# Designing a nanobody against an EthD family reductase

The nanobody covers a largely helical, partly hydrophobic patch on an EthD family reductase from Cobetia crustatorum. All structures and outcomes here are computed predictions, not laboratory measurements.

Target sequence: MIKVNVLYPNGPQATFDFDYYRNTHLPLVAELLGDALQDKHVEMGLDASPGGEKAPYIAIGSLYFATVEAFHASLGPHAEQLMADVINFTNTQPSFQVSELL

Starting nanobody: QVQLQESGGGLVQPGGSLRLSCAASGSLLRFYAVGWYRQAPGKQRELVAAISSSGGTDYADSVKGRFTISRDNAKNTVYLQMNSLKPEDTAVYYCTAFRLSTMTLYWGQGTQVTVSS

Modelled complex:
């Protein structure tokens, strides 16, 4: 199983609309990627590190796929549309981590 | 970093034509999928036309047959030829450059197109 983390960096000016992400963006991801997407969720960053530091990410999106091939094949045709939607919920530039669940 | 600058917008009468240009600096557009988006007042930003790095094109249904996207890699520029313009084409038009390998989307500043008699 493959996990794709979409990492939205935190900062003094960072904003994130969790209602839009949960109610609009994630449903759009599920519609476009179809059956290749096995699960999805979003995590809100908390300023609760042991040292009291601010969360490094204001939000983390999580997407799950069976394989890297399934991820690439489903995302490729829709990647630009999904990235174009980012301005509707955040002023941050996301980064991506693709990982295998052990 | 890619910087995008649109030009060629303006006021035109219904049935008229405009050609938008999107000039890039900081990187070569040949490595990018390039798109034109538009946003009318009170509406969401929508895809109008796109051209892949390999030259494949796609158009919104509302502009098929009237708009043509083209790429000039030697000038590091992408064009949108807009013919048979209608009042409903009135919007700010934005150029984009997208690179799938980095999942990075760059936006231009926008150029106003106004179709009015």
């Amino acid at each position: 199983m493959i996990k794709v983390n979409v990492l939205y960096p935190n900062g003094p000016q960072a904003t994130f609309d969790f209602d839009y992400y949960r109610n609009t963006h994630l449903p759009l991801v599920a519609e476009l990627l179809g059956d290749a997407l096995q699960d999805k969720h979003v995590e809100m960053g908390l300023d609760a590190s042991p040292g009291g530091e601010k969360a490094p990410y204001i939000a983390i999106g999580s997407l799950y796929f069976a394989t890297v091939e399934a991820f690439h094949a489903s995302l490729g045709p829709h990647a630009e549309q999904l990235m174009a939607d980012v301005i509707n919920f955040t002023n941050t530039q996301p980064s991506f981590q693709v990982s295998e669940l052990l | 970093q890619v910087q995008l600058q649109e030009s060629g917008g303006g006021l035109v009468q219904p049935g008229g034509s405009l050609r938008l240009s999107c000039a890039a600096s900081g990187s070569l557009l040949r490595f990018y999928a390039v798109g034109w988006y538009r946003q009318a007042p009170g509406k969401q930003r929508e895809l109008v036309a796109a051209i892949s790095s390999s030259g494949g094109t796609d158009y919104a249904d509302s502009v098929k047959g009237r708009f043509t996207i083209s790429r000039d890699n030697a000038k590091n520029t992408v064009y949108l030829q807009m013919n048979s313009l209608k009042p409903e084409d009135t919007a700010v038009y934005y150029c984009t450059a997208f690179r799938l390998s980095t999942m990075t989307l760059y936006w231009g500043q926008g150029t106003q197109v106004t179709v009015s008699s």

Numbering runs sequentially along each chain. Initially, the nanobody's CDR3 loop lies against target Leu75, Gly76, Ala79, Glu80, Met83, Ala84 and Phe96, while framework Tyr37, Arg45 and Trp107 cover target Ala84 and Ile87. Edits always refer to the nanobody, and each variant is compared with the template, the best design so far.

## Variant 1

Ala33 in CDR1 only grazes target Glu80. What does A33R do?

The variant is predicted to bind far better and becomes the template. Arg33 forms a salt bridge with Glu80, probably because its long, positive side chain reaches a carboxylate that alanine cannot pair with.

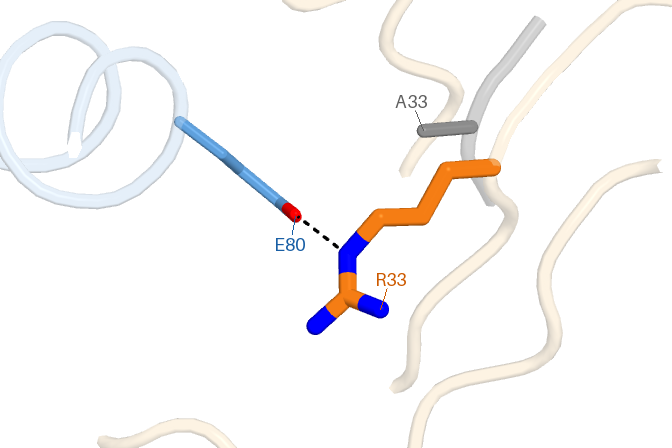
A33R beside target Glu80, with the old side chain gray, the new one orange and target residues blue. In every panel, a dashed line is a polar contact in that particular model; the description keeps to bonds found in a majority of the models.

## Variant 2

In CDR3, Phe98 rests on target Ala79, Glu80 and Met83, Leu100 on Gly76, and Leu105 on Met83 and Ala84. How does F98T+L100W+L105I fare?

It ranks far worse, with no reliable placement on the target. Threonine offers much less hydrophobic surface than phenylalanine and tryptophan needs more room than leucine, but no single edit can be blamed.

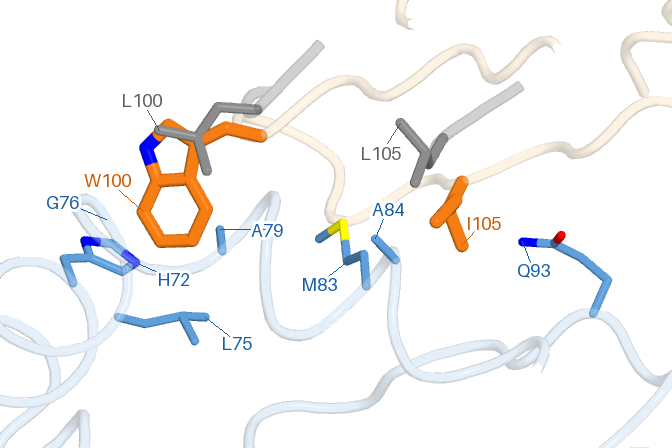
L105I and L100W with target residues including Gly76, Met83 and Ala84.

## Variant 3

Arg33 pairs with target Glu80, Leu100 meets Gly76, and Leu105 covers Met83 and Ala84. Met103 in CDR3 nestles among target Leu75, Ala79, Met83 and Phe96. What follows from R33K+L100N+M103L+L105I?

The modelled interface deteriorates sharply. Lys33 keeps the salt bridge and Ile105 keeps its neighbours, but Asn100 only skims Gly76 and Ala79, and Leu103 loses Ala79 and Met83. Nanobody Tyr37 also loses a hydrogen bond to Glu80. Retaining the charge pair apparently cannot make up for looser surroundings.

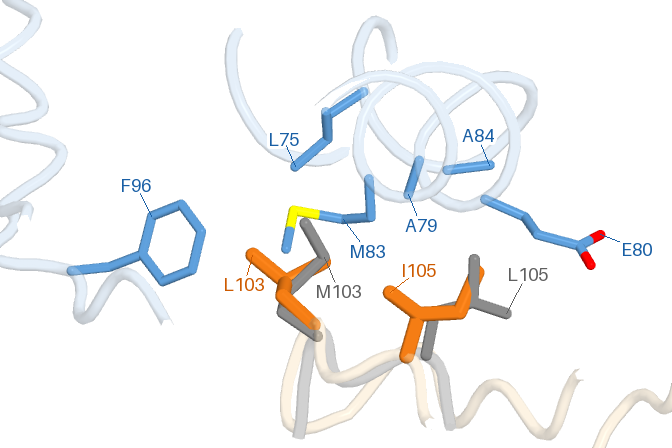
M103L and L105I with target Leu75, Ala79, Met83, Ala84 and Phe96.

## Variant 4

Thr96 in CDR3 brushes target Glu80, Leu100 sits on Gly76, and Leu105 lies over Met83 and Ala84. What is the effect of T96S+L100F+L105P?

Predicted binding is far worse, and the pose is uncertain. Proline restricts the backbone and removes its hydrogen-bond donor, so it may distort CDR3, though the other edits could contribute.

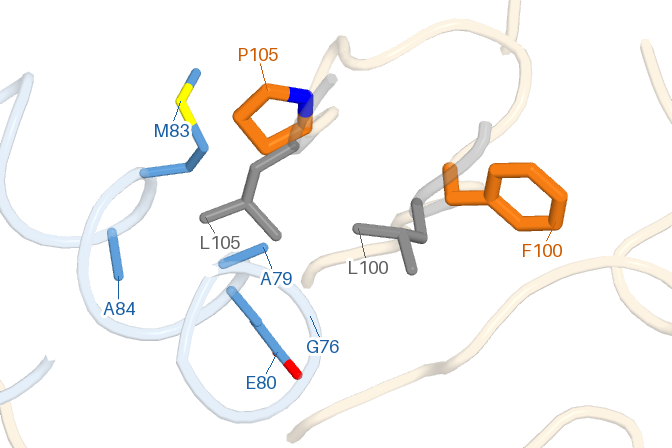
L105P and L100F laid onto the template's pose, near target Gly76, Met83 and Ala84.

## Variant 5

Arg33 bridges to target Glu80, while Ser54 in CDR2 and Thr102 in CDR3 make no lasting contact. Where does R33G+S54G+T102R rank?

It ranks far worse and finds no dependable position. Glycine cannot form the salt bridge, which is the likeliest cause, and an arginine added elsewhere does not compensate.

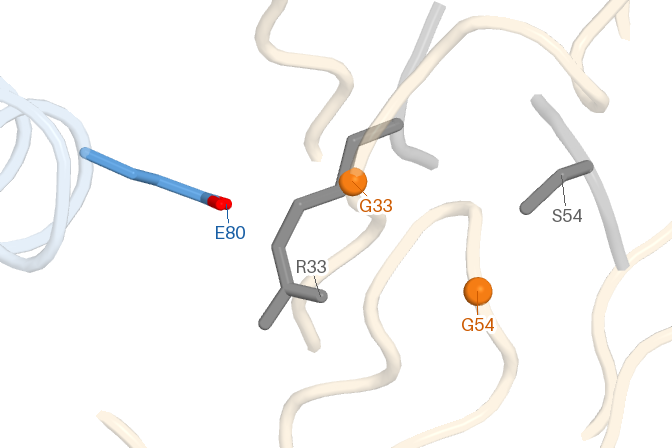
R33G and S54G, with target Glu80.

## Variant 6

Leu105 presses against target Met83 and Ala84. What happens with L105A alone?

The variant is predicted to bind far worse, with no convincing pose. This edit isolates the leucine's contribution: a methyl group is probably too short to cover that hydrophobic stretch of helix.

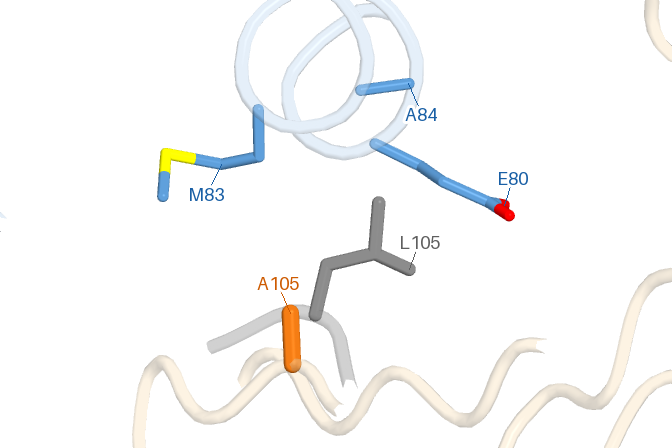
L105A laid onto the template's pose, near target Glu80, Met83 and Ala84.

## Variant 7

Leu28 and Val34 in CDR1, Ser54 in CDR2 and Thr104 in CDR3 all lack steady target contacts. What does L28D+V34M+S54G+T104R bring?

The modelled interface improves, and all four edits enter the template. Only Arg104 gains a contact, lying against target Gln93. Its length may extend the interface to that loop, but its share of the gain is untested.

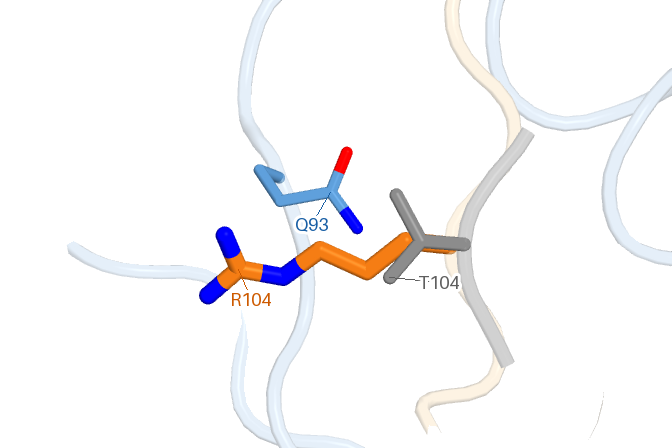
T104R beside target Gln93.

## Variant 8

Arg33 pairs with target Glu80, Leu100 now just brushes Ala79, and Arg104 leans on Gln93. How does R33Y+L100I+R104G compare?

It ranks far worse, and its placement is unresolved. Tyrosine has no positive charge for Glu80 and glycine no side chain for Gln93, so either loss could matter.

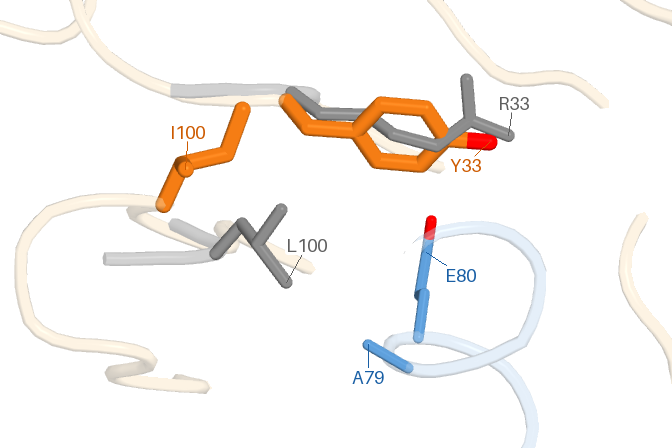
L100I and R33Y laid onto the template's pose, near target Ala79 and Glu80.

## Variant 9

Phe98 covers target Ala79, Glu80 and Met83, Arg104 meets Gln93, and Leu105 contacts Met83 and Ala84. What comes of F98Y+R104K+L105Q?

The modelled interface deteriorates greatly, leaving no trustworthy pose. Tyrosine and glutamine bring polar groups to a mostly nonpolar surface, where shedding water may be costly. The lysine's effect cannot be separated from theirs.

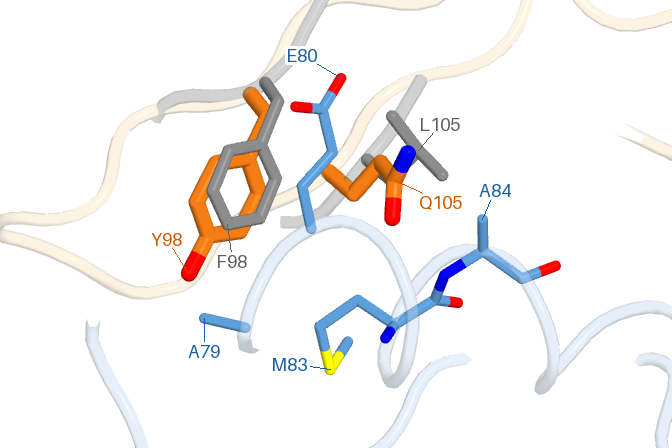
F98Y and L105Q with target Ala79, Glu80, Met83 and Ala84.

## Variant 10

Phe98, Met103 and Leu105 surround target Met83, and Leu100 grazes Ala79. What does F98R+L100W+M103G+L105H do?

This variant is expected to bind far worse and has no well-defined position. The hydrophobic side chains around Met83 give way to charged, absent or polar ones, which probably dismantles the centre of the interface.

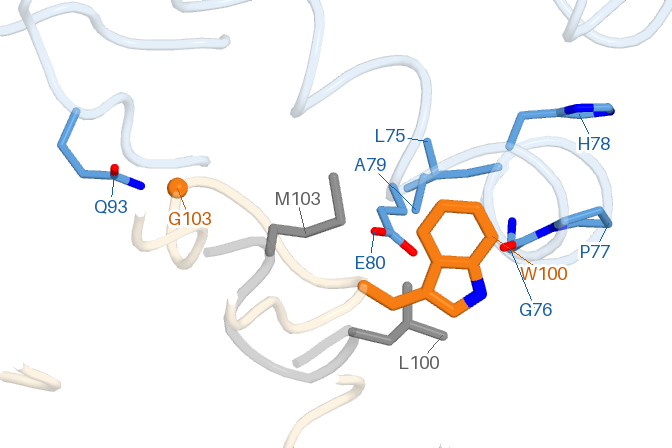
L100W and M103G laid onto the template's pose, near target Leu75, Gly76 and Ala79.

## Variant 11

Arg33 bridges to target Glu80, Leu100 skims Ala79, and Met103 fits among Leu75, Ala79, Met83 and Phe96. How does R33Q+L100Y+M103W perform?

It ranks far worse, without a credible pose. Glutamine can donate hydrogen bonds but lacks arginine's charge, and the rigid aromatic rings may fit poorly where flexible side chains sat.

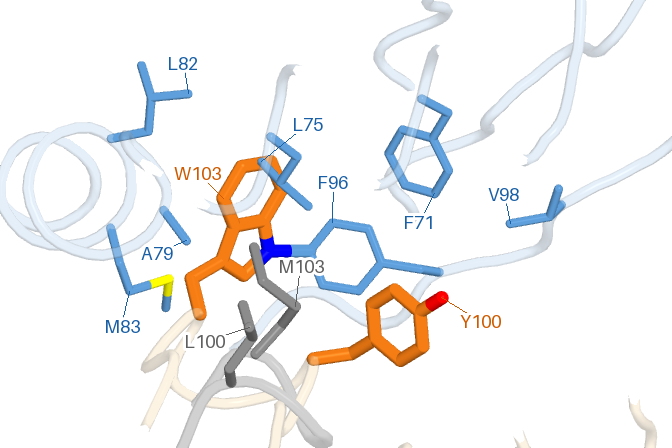
M103W and L100Y with target residues including Leu75, Ala79, Met83 and Phe96.

## Variant 12

Arg33 engages target Glu80, Arg104 touches Gln93, Leu105 covers Met83 and Ala84, and Gly54 has no steady partner. What results from R33T+G54K+R104T+L105F?

Predicted binding becomes far worse, and the docking is unclear. Thr104 was present in earlier templates, so suspicion falls more on the lost salt bridge and the bulkier ring at 105.

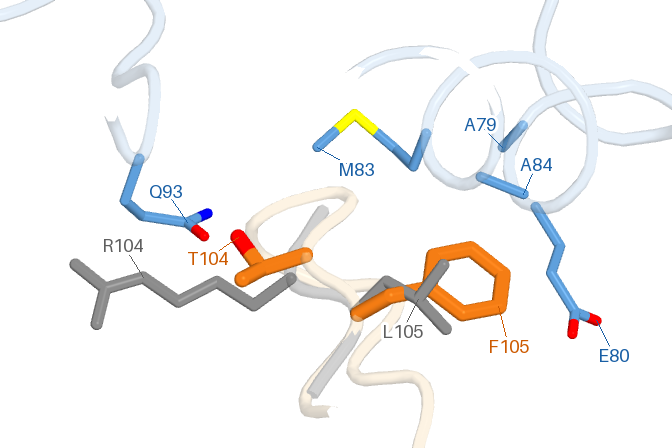
L105F and R104T laid onto the template's pose, near target Met83, Ala84 and Gln93.

## Variant 13

Arg33 and Phe98 both contact target Glu80, with Phe98 also on Ala79 and Met83 and Leu100 at the edge of Ala79. What about R33N+F98S+L100Y?

The modelled interface deteriorates severely, and no pose is convincing. Short, neutral asparagine and small, polar serine probably give up both the charge pair and the neighbouring hydrophobic cover.

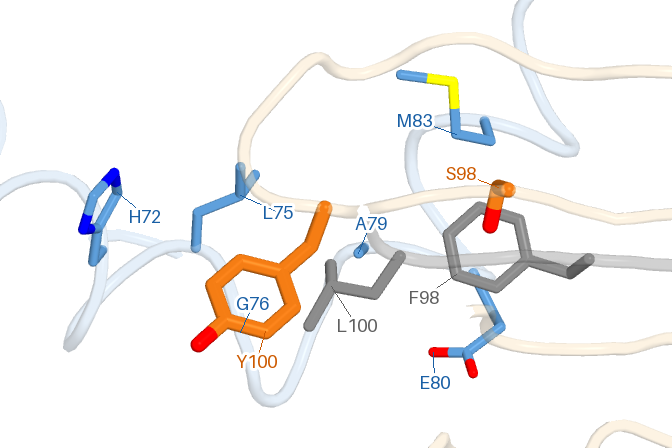
L100Y and F98S with target residues including Gly76, Ala79, Glu80 and Met83.

## Variant 14

Arg33 pairs with target Glu80 and Thr96 brushes it, while Phe98 and Leu105 span Ala79, Glu80, Met83 and Ala84. Where does R33K+T96L+F98N+L105I land?

It ranks far worse, with an uncertain placement. Losing the phenyl ring is a plausible cause, although R33K and L105I also appear together in variant 3, so these conservative edits may not be harmless.

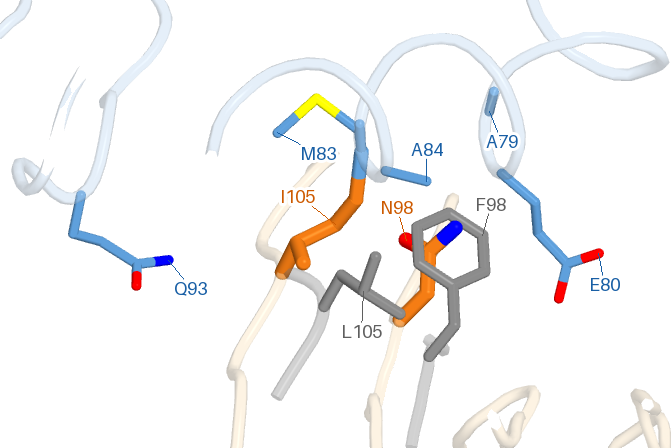
L105I and F98N with target Ala79, Glu80, Met83 and Ala84.

## Variant 15

Phe31 in CDR1 and Ser101 in CDR3 have no lasting target contact, and Thr96 grazes Glu80. What does F31I+T96S+S101E change?

The variant is predicted to bind better and becomes the template. Ile31 and Glu101 still lack steady partners, and Ser96 still only grazes Glu80. Elsewhere, framework Gln44 gains a hydrogen bond to target Tyr20. The nanobody may sit a little differently, but the edited residues' own contacts do not explain the gain.

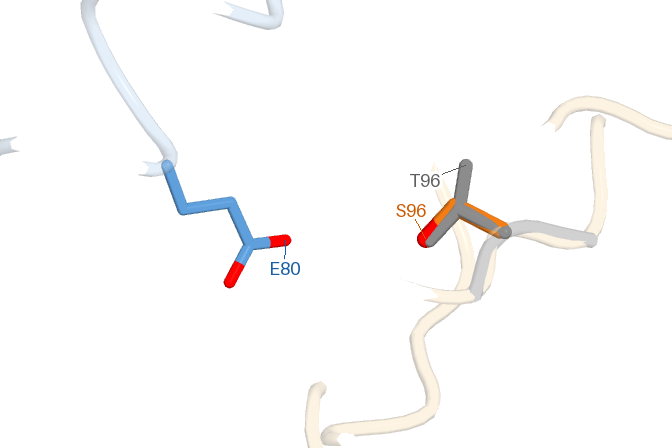
T96S beside target Glu80.

## Variant 16

Met103 lies among target Leu75, Ala79, Met83 and Phe96. How does M103Y fare?

It ranks worse, so methionine stays. Tyr103 keeps Leu75 and Ala79, reaches Phe71 and His72, and hydrogen-bonds to His72, but loses Met83 and Phe96. The new contacts seem not to repay that loss. Leucine also loses Met83 in variant 3, suggesting that methionine's flexible, unbranched shape suits this hollow.

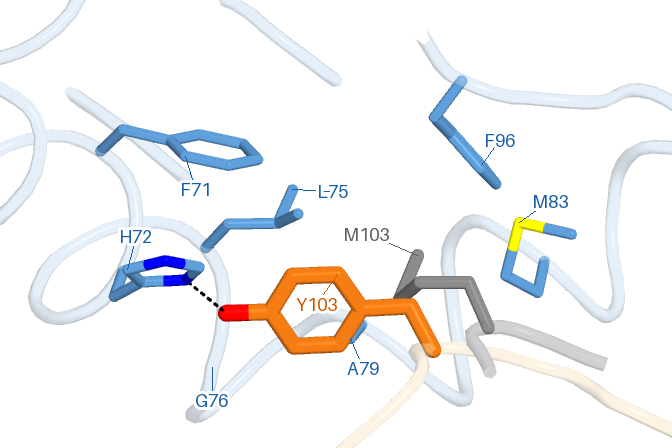
M103Y with target Phe71, His72, Leu75, Ala79, Met83 and Phe96.

## The resulting design

The best design is variant 15, carrying L28D+F31I+A33R+V34M+S54G+T96S+S101E+T104R. It ranks far better than the start, and its predicted interface is moderately confident.

Final sequence: QVQLQESGGGLVQPGGSLRLSCAASGSDLRIYRMGWYRQAPGKQRELVAAISSGGGTDYADSVKGRFTISRDNAKNTVYLQMNSLKPEDTAVYYCSAFRLETMRLYWGQGTQVTVSS

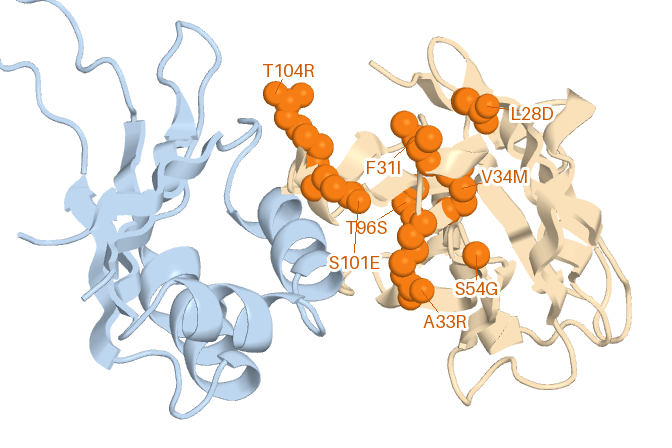
The final complex, with the target pale blue, the nanobody pale orange and side chains that differ from the start as orange spheres.

## What this target wants

The predictions favor hydrophobic cover around target Met83, with a charge partner for neighbouring Glu80. On the nanobody, that means arginine at 33 for the salt bridge, leucine at 105 over Met83 and Ala84, and flexible methionine at 103 reaching Leu75, Ala79, Met83 and Phe96. Each is supported by a single edit. Phenylalanine at 98 completes the cover, though it is only ever changed alongside other residues.

The framework supports this centre: Tyr37 hydrogen-bonds to target Glu80 and joins Trp107 on Ala84, Arg45 lies on Ile87, and Gln44 hydrogen-bonds to Tyr20. At the rim, Arg104 adds a contact with target Gln93.

The predictions disfavor removing the charge at 33, shortening Leu105, putting polar groups at 98 or 105, and placing a bulky ring at 103. Every variant that replaces Leu100 also ranks far worse, but each alters a central position too, so its role remains open. Positions with little or no initial target contact appear to offer the most room for change.